# Changing a minibinder against a Streptomyces CAP domain

The target is a CAP domain-containing protein from Streptomyces, possibly a single domain of a longer chain.

Target sequence: MAAPPGASLAAHDVQAAHAAARLPRNVEATRQAVIRLVNRERARAGCRPVRSHRTVTEAAQRHSGHMARDDSLSHRERGGSGPGNRLSAVGYDWRRAGEDIARGQRGAAEVVRDWVRSPEHRVVLTDCAFRHAGVGIDTGTDGRGPWWTLLLAVPS

Starting minibinder, 86 residues: SLQAIIDYIQAQLEWVRSDPKHVELESTLDLTEEFSPEEREELRAHARAALAEVEEAQARARRSGASPDVLRALEENREFLLRVLR

In silico complex, binder last:
């Protein structure tokens, strides 16, 4: 495992992630729970952890809002904007962008489990090249959410 | 790495081959990085093979009246492969 010294996923961190998974009453705690669970899977795959990054999170959050507003699970927004375009729009210079999205999972544990169980999602979140991540969560207003975005990036 | 992108293409194909009925999860990659001519050739070979299968799956999905979500996900897979081929 390539985690930095002192960086570990202790049992109480997993418990905190599960506690935050009920409803996103504290969105930032839920974002951090997603990142911790993703980094657990990355460690199992031999990758360094991704770090939460402010502008990547801004891009991810905006996309979750877009999906909730349009009631559409899609990497492309109206106008054709994909994850790389969204990173550029927030001023993040990137050479690889990866994105896993989901609709309806009730918390961090459930959404990360679903991505990990799906090979094409797992391959994205365990791509060792990624350095930064951001999580978007929008509950929407029509009961179909939450709308989840995990945006991963390799800087230029 | 190049292998991660190849693995992604193969995982997309496994999803396509499973004849999905619903789409609750989506994944994608965007790339601006450069590859050697040999790496590009290898990636393009995988993408061409995958594209043929995705296009066949799109035709099947249209004939069977698949949900709009499935059709959109297949089109997004096709668009990714076309970007690799450019």
């Amino acid at each position: 495992m390539a985690a930095p010294p002192g960086a570990s996923l202790a049992a109480h961190d997993v418990q905190a992630a599960h506690a935050a998974a009920r409803l996103p009453r504290n969105v930032e705690a839920t974002r951090q729970a997603v990142i911790r669970l993703v980094n657990r899977e990355r460690a199992r795959a031999g990758c360094r952890p991704v770090r939460s990054h402010r502008t990547v999170t801004e891009a991810a959050q905006r996309h979750s809002g877009h999906m909730a507003r349009d009631d559409s699970l899609s990497h492309r927004e109206r106008g054709g904007s994909g994850p790389g375009n969204r990173l550029s729009a927030v001023g993040y210079d990137w050479r690889r962008a990866g994105e896993d999205i989901a609709r309806g999972q009730r918390g961090a544990a459930e959404v990360v489990r679903d991505w990990v169980r799906s090979p094409e999602h797992r391959v994205v979140l365990t791509d060792c090249a990624f350095r930064h991540a951001g999580v978007g969560i929008d509950t929407g207003t029509d009961g179909r959410g939450p709308w989840w975005t995990l945006l991963l990036a390799v800087p230029s | 790495s190049l292998q991660a992108i190849i693995d992604y293409i193969q995982a997309q194909l496994e999803w396509v081959r499973s004849d999905p009925k619903h789409v609750e999860l989506e994944s994608t990659l965007d790339l601006t990085e450069e590859f050697s001519p040999e790496e590009r050739e290898e990636l393009r070979a995988h993408a061409r093979a995958a594209l043929a299968e995705v296009e066949e799956a799109q035709a099947r999905a249209r004939r069977s009246g698949a949900s709009p979500d499935v059709l959109r996900a297949l089109e997004e897979n096709r668009e990714f492969l076309l970007r690799v081929l450019r």

The site comprised a target strand running from Arg95 to Arg103, a helical surface from Asp114 to Val124, and nearby residues including Leu73 to Arg76, Pro83 and Asp127. Binder residues 25 to 31 formed a strand that paired with the target's, flanked by the binder's first and third helices.

None of these binders was made or assayed, so every structure and outcome is a computed prediction. Each variant was built on, and compared with, the best design up to that point, called the parent sequence.

## S27T, E33Q and E76D

This variant underperformed in silico. Thr27 gained hydrogen bonds to target Glu99 and Asp100 but lost those serine had made to Glu120 and His121. Gln33 reduced a salt bridge with target Arg96 to a hydrogen bond, and the shorter Asp76 no longer bonded to target Ser74. Any of these losses could have mattered.

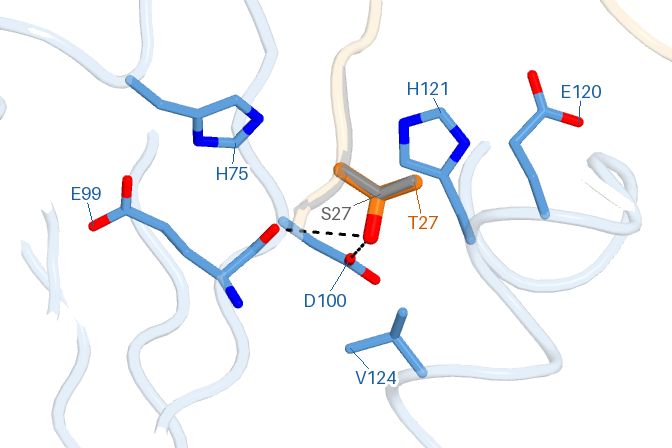
S27T near target His75, Asp100, Glu120 and His121, with the old side chain gray, the new one orange and target residues blue. Only one of the repeated predictions is pictured each time, with dashes for its possible hydrogen bonds; the text goes by what most predictions agree on, which may be fewer bonds.

## A4Q, E24R and T32K

Predicted affinity was higher, and this variant became the parent sequence. Where glutamate had only grazed the target, Arg24 made a backbone hydrogen bond with target Arg103 and a salt bridge with Glu110, plausibly a better charge match. Lys32 laid its long chain against target Trp94 and Arg95, while Gln4 kept alanine's contact with target Asp127. No change was tested alone.

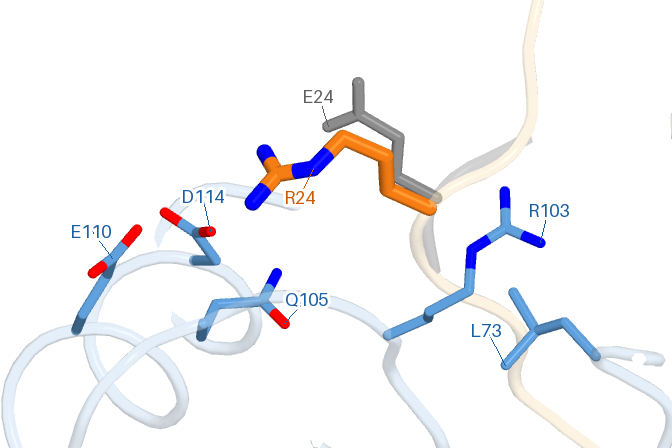
E24R with target Arg103, Glu110 and Asp114.

## T28H and K32F

The pair was predicted to be very harmful, and no reliable binding pose emerged. Thr28 had sat against target His75 and Pro83 while pairing with Glu99, and Lys32 had lain along target Trp94 and Arg95. Either ring may have been too bulky for its place.

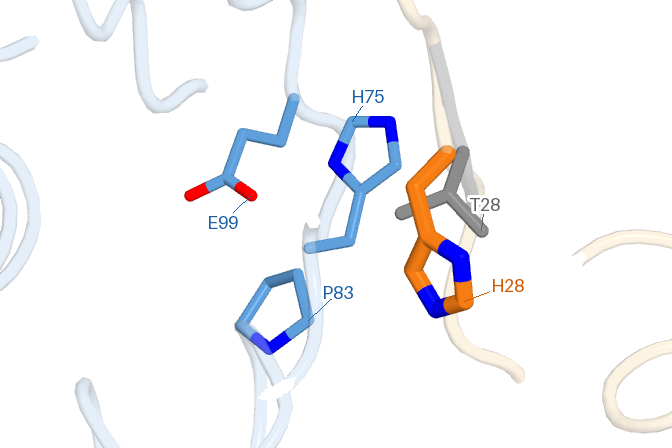
T28H with target His75, Pro83 and Glu99.

## R24P, D30E and K32R

The modelled interface deteriorated. Pro24, which has no amide hydrogen to donate, lost arginine's backbone bond to target Arg103 as well as its bridge to Glu110. Glu30 kept aspartate's hydrogen bonds but fitted less closely against target Gly84. Arg32 preserved lysine's contacts and added a bond to target Trp94, making it the least obvious culprit.

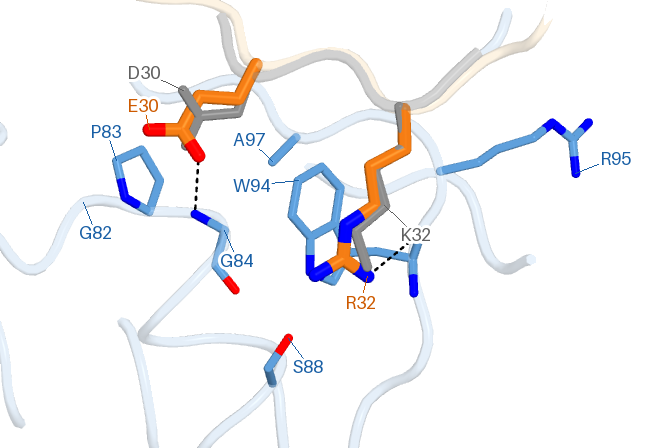
D30E and K32R with target Pro83, Gly84, Trp94 and Arg95.

## Y8N and E26D

This variant underperformed badly in silico, and its position on the target was uncertain. Tyr8 had covered target Val124, and Glu26 had rested against target Leu73, His75 and Ile101. Both replacements were smaller and offered less nonpolar surface, which may explain the result.

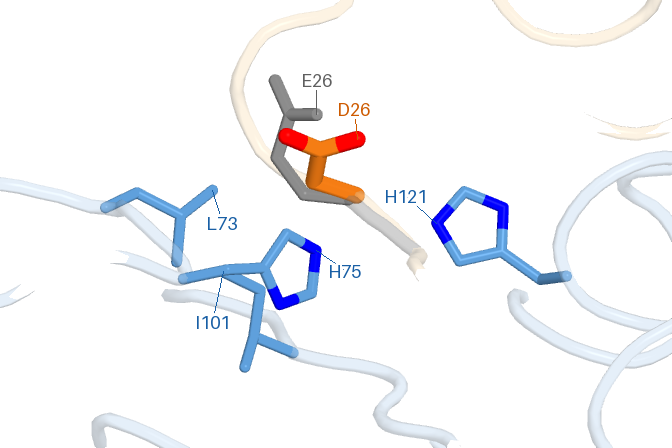
E26D with target Leu73, His75, Ile101 and His121.

## E26R, D69E and R72E

These changes were predicted to be helpful and were carried forward. Arg26 retained glutamate's packing and strand pairing, and also reached the backbone of target Leu73 with a hydrogen bond. Glu69 maintained aspartate's salt bridge with target Arg103, while binder position 72 stayed peripheral. Binder Arg24 lost its bridge to target Glu110, suggesting that this bridge was dispensable.

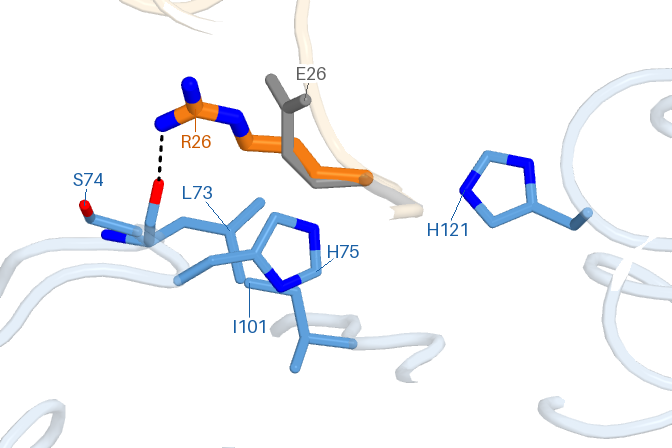
E26R with target Leu73, His75 and Ile101.

## D30P and K32I

Predicted affinity was much lower, with no trustworthy pose. Asp30 had paired its backbone with target Ala97 and bonded to Gly84. Proline cannot donate a backbone hydrogen bond and tends to disrupt strands, so it was the likelier cause, although Ile32 also replaced lysine's flexible chain beside target Trp94.

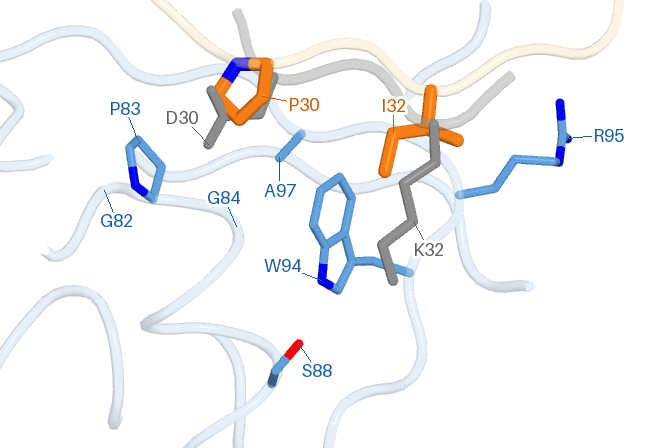
D30P and K32I with target Gly84, Trp94, Arg95 and Ala97.

## Q12F and L29V

The pair was predicted to be harmless but offered no gain, so the parent sequence stayed. Phe12 leaned against target Glu120, which glutamine had only brushed. The smaller Val29 gave up leucine's contact with target Val124 and touched Arg96 instead. Gains and losses may have cancelled.

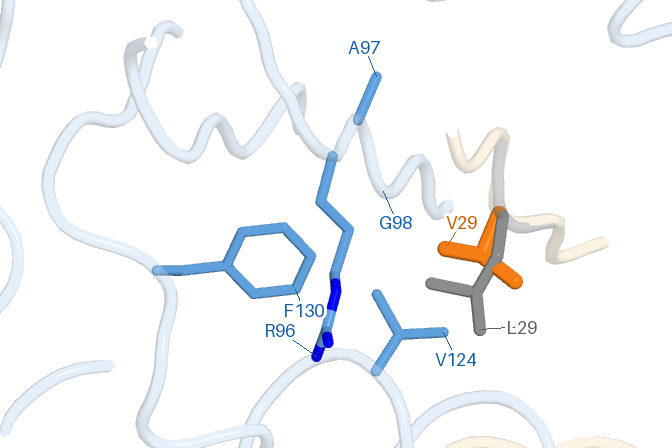
L29V with target Arg96, Val124 and Phe130.

## Y8H, L25K and E69L

Predicted affinity was lower. His8 touched target Val123 in place of Val124, and Leu69 could not sustain the salt bridge with target Arg103. Lys25 kept leucine's contacts with target Ala102, Asp114 and His121 and added Trp115, but formed no salt bridge, so its charge may have been poorly accommodated.

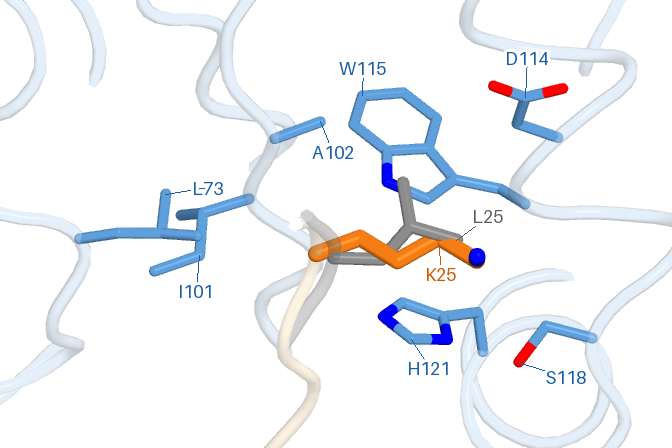
L25K with target Ala102, Asp114, Trp115 and His121.

## Q12N, E14V and L25E

The modelled interface deteriorated sharply, and the binder shifted. Glu25 bonded to target Gln105 but lost leucine's contact with Ala102 and brought a negative charge close to Asp114, a likely repulsion. Binder positions 12 and 14, already marginal, made no lasting contact, and the first helix lost its hold on target Pro119, Val124 and Asp127.

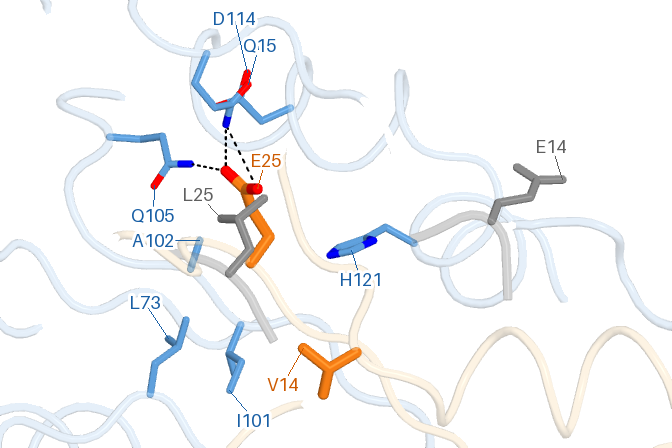
L25E and E14V, with the old binder laid onto the new pose and target Ala102, Gln105, Asp114 and His121 drawn.

## D30T and E33K

These changes were predicted to be strongly harmful. Thr30 kept the pairing with target Ala97 but lost aspartate's contacts with Pro83 and Gly84. Lys33 abandoned glutamate's salt bridge with target Arg96 and made no stable contact, as one would expect of a positive side chain near the target's Arg95 and Arg96.

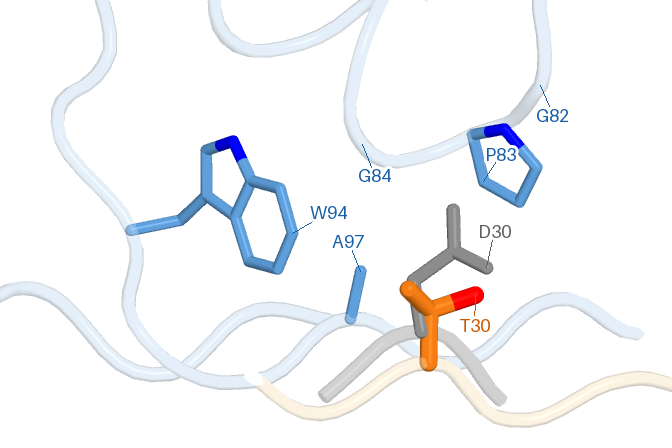
D30T with target Pro83, Gly84, Trp94 and Ala97.

## Q4E and R26W

This variant underperformed by a wide margin in silico. Glu4 gained a salt bridge with target Arg96 but put like charge beside Asp127, to which glutamine had hydrogen-bonded. Trp26 spread onto target Ser74 yet lost arginine's bond to Leu73. Binder Glu76 also lost its bond to Ser74, perhaps displaced by the ring.

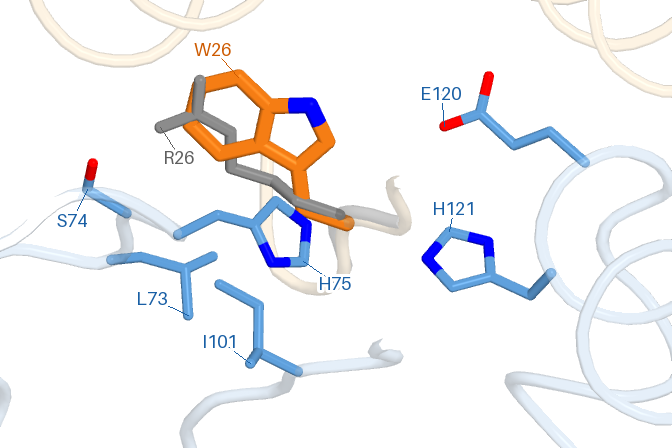
R26W with target Leu73, Ser74, His75 and Ile101.

## H22D and L29F

The modelled interface improved, giving a new parent sequence. Leu29 had touched only target Val124, whereas Phe29 also reached Arg96, Asp127 and Phe130, apparently filling the space between the target's strand and helix. Asp22 merely grazed target Arg103, where histidine had made no lasting contact. Phenylalanine was therefore the more plausible contributor, though it was not tested alone.

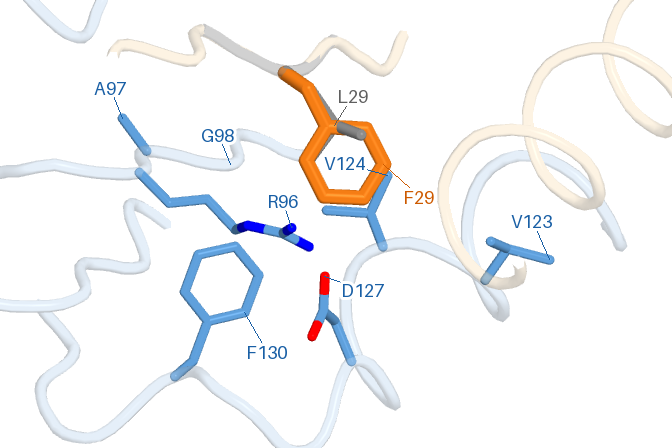
L29F with target Arg96, Val124, Asp127 and Phe130.

## I5F, S27M and E76D

Predicted affinity was far lower. Met27 added contact with target Val124 but could not replace serine's hydrogen bond to Glu120. Asp76 lost glutamate's bonds to target Ser74, His75 and Arg76, probably for lack of reach. Phe5 made no steady contact, where isoleucine had skimmed target Arg96, and the binder's first helix loosened from target Val123.

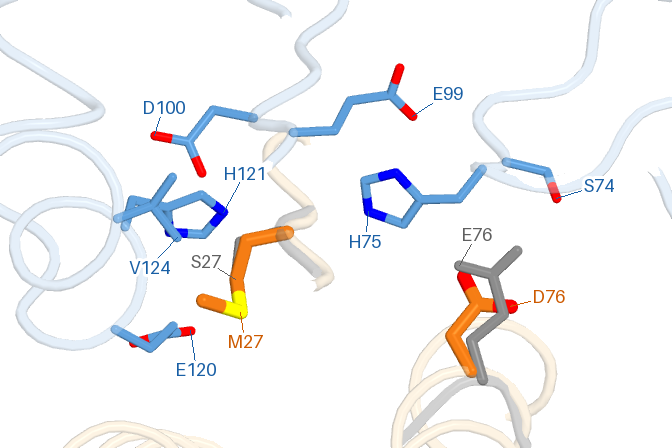
S27M and E76D with target Ser74, His75, Glu120 and Val124.

## R24K, F29W and D30E

Together, these changes were predicted to be very harmful. Trp29 bonded to target Asp127 and touched Val123 but left Arg96, while binder Gln4 and Asp7 lost Val123, suggesting that the larger ring crowded the first helix. Lys24 kept its backbone pairing with target Arg103 but lost arginine's additional bond there. Glu30 again fitted less closely against target Gly84.

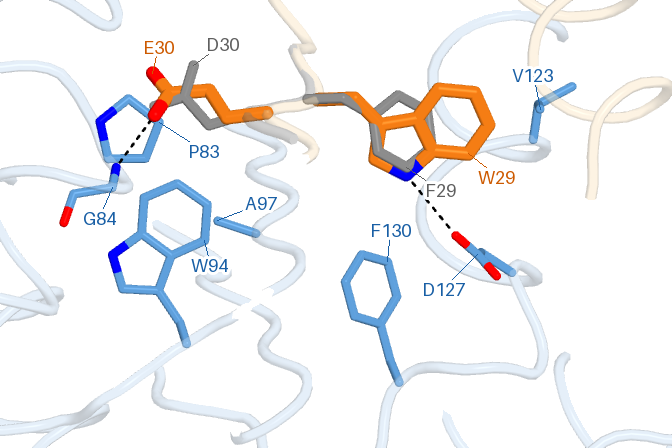
D30E and F29W with target Gly84, Trp94, Val123 and Asp127.

## Q4A and K32M

Predicted affinity was essentially unchanged, and the parent sequence was retained. Ala4 lost glutamine's hydrogen bond and packing with target Val123 but still touched Asp127. Met32 reproduced lysine's contacts with target Trp94 and Arg95, suggesting that a long, unbranched chain mattered more here than charge.

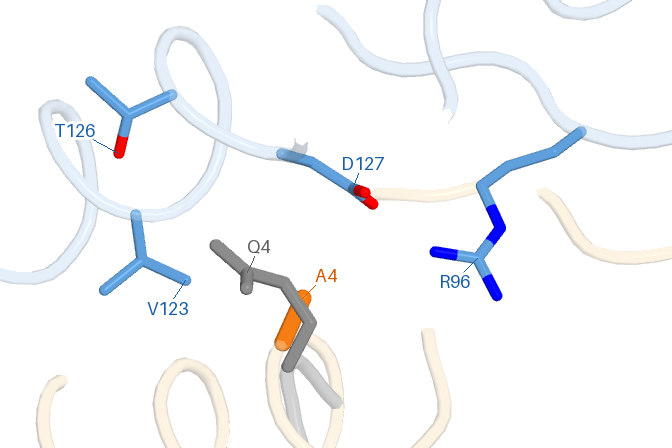
Q4A with target Val123 and Asp127.

## R26Y, L31I and N77I

The modelled interface deteriorated greatly. Like tryptophan before it, Tyr26 touched target Ser74 but lost arginine's hydrogen bond to Leu73. Ile31, branched closer to the backbone than leucine, no longer rested on target Arg96. Ile77 lost only asparagine's faint contact with target Glu120, so the other changes looked more consequential.

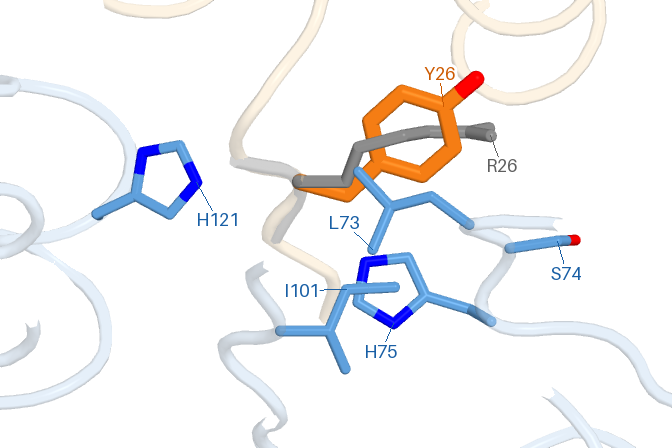
R26Y with target Leu73, Ser74, His75 and Ile101.

## L31H and K32S

This variant underperformed heavily in silico. His31 made only glancing contact with target Arg96, against which leucine had been seated. Ser32 still hydrogen-bonded to the backbone of target Arg95 but was too short for lysine's packing against Trp94 and Arg95. Binder Phe29 also lost target Val124, so the disturbance appeared to spread along the strand.

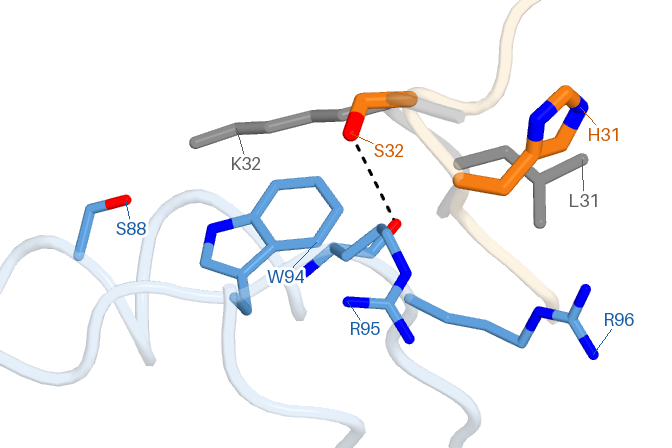
K32S and L31H with target Trp94, Arg95 and Arg96.

## The final design

The best design was the variant that introduced H22D and L29F, and it also carried A4Q, E24R, E26R, T32K, D69E and R72E. It far outperformed the starting binder in silico, with a confidently predicted interface.

Final sequence: SLQQIIDYIQAQLEWVRSDPKDVRLRSTFDLKEEFSPEEREELRAHARAALAEVEEAQARARRSGASPEVLEALEENREFLLRVLR

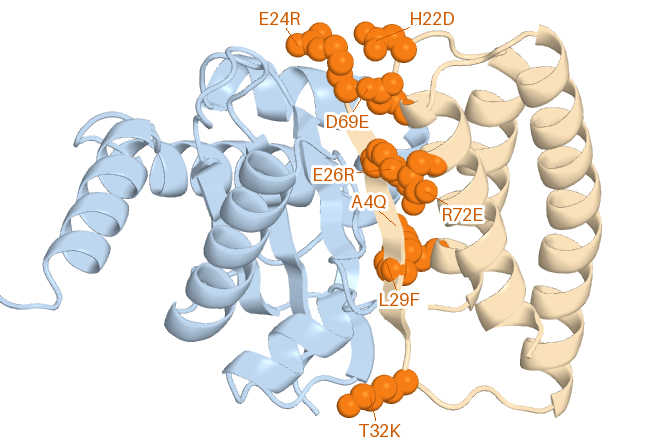
The whole final complex, with the target pale blue, the binder pale orange and side chains that differ from the start as orange spheres.

## What this target wants from a binder

The predictions favored a binder strand whose backbone paired with the target from Arg95 to Arg103. Because changes came in groups, the preferences at individual positions remain inferences.

Along that strand, they favored leucine at 25 against target Ala102 and His121, arginine at 26 reaching target Leu73, and small polar Ser27 and Thr28. Phenylalanine suited position 29 near target Val124 and Phe130, aspartate suited 30 beside target Gly84, and leucine suited 31 against target Arg96. At the strand's ends, they favored arginine at 24, a long chain such as lysine or methionine at 32, and glutamate at 33 facing the target's arginines. From the binder's helices, Tyr8 covered target Val123 and Val124, and Glu76 reached the target loop around Ser74.

The predictions disfavored proline at binder positions 24 and 30, charge at 25, aromatic rings at 26, larger residues at 27 and 28, and tryptophan at 29. They also argued against shortening Glu76 or placing like charges together, whether acids beside target Asp114 and Asp127 or lysine at 33 near target Arg96.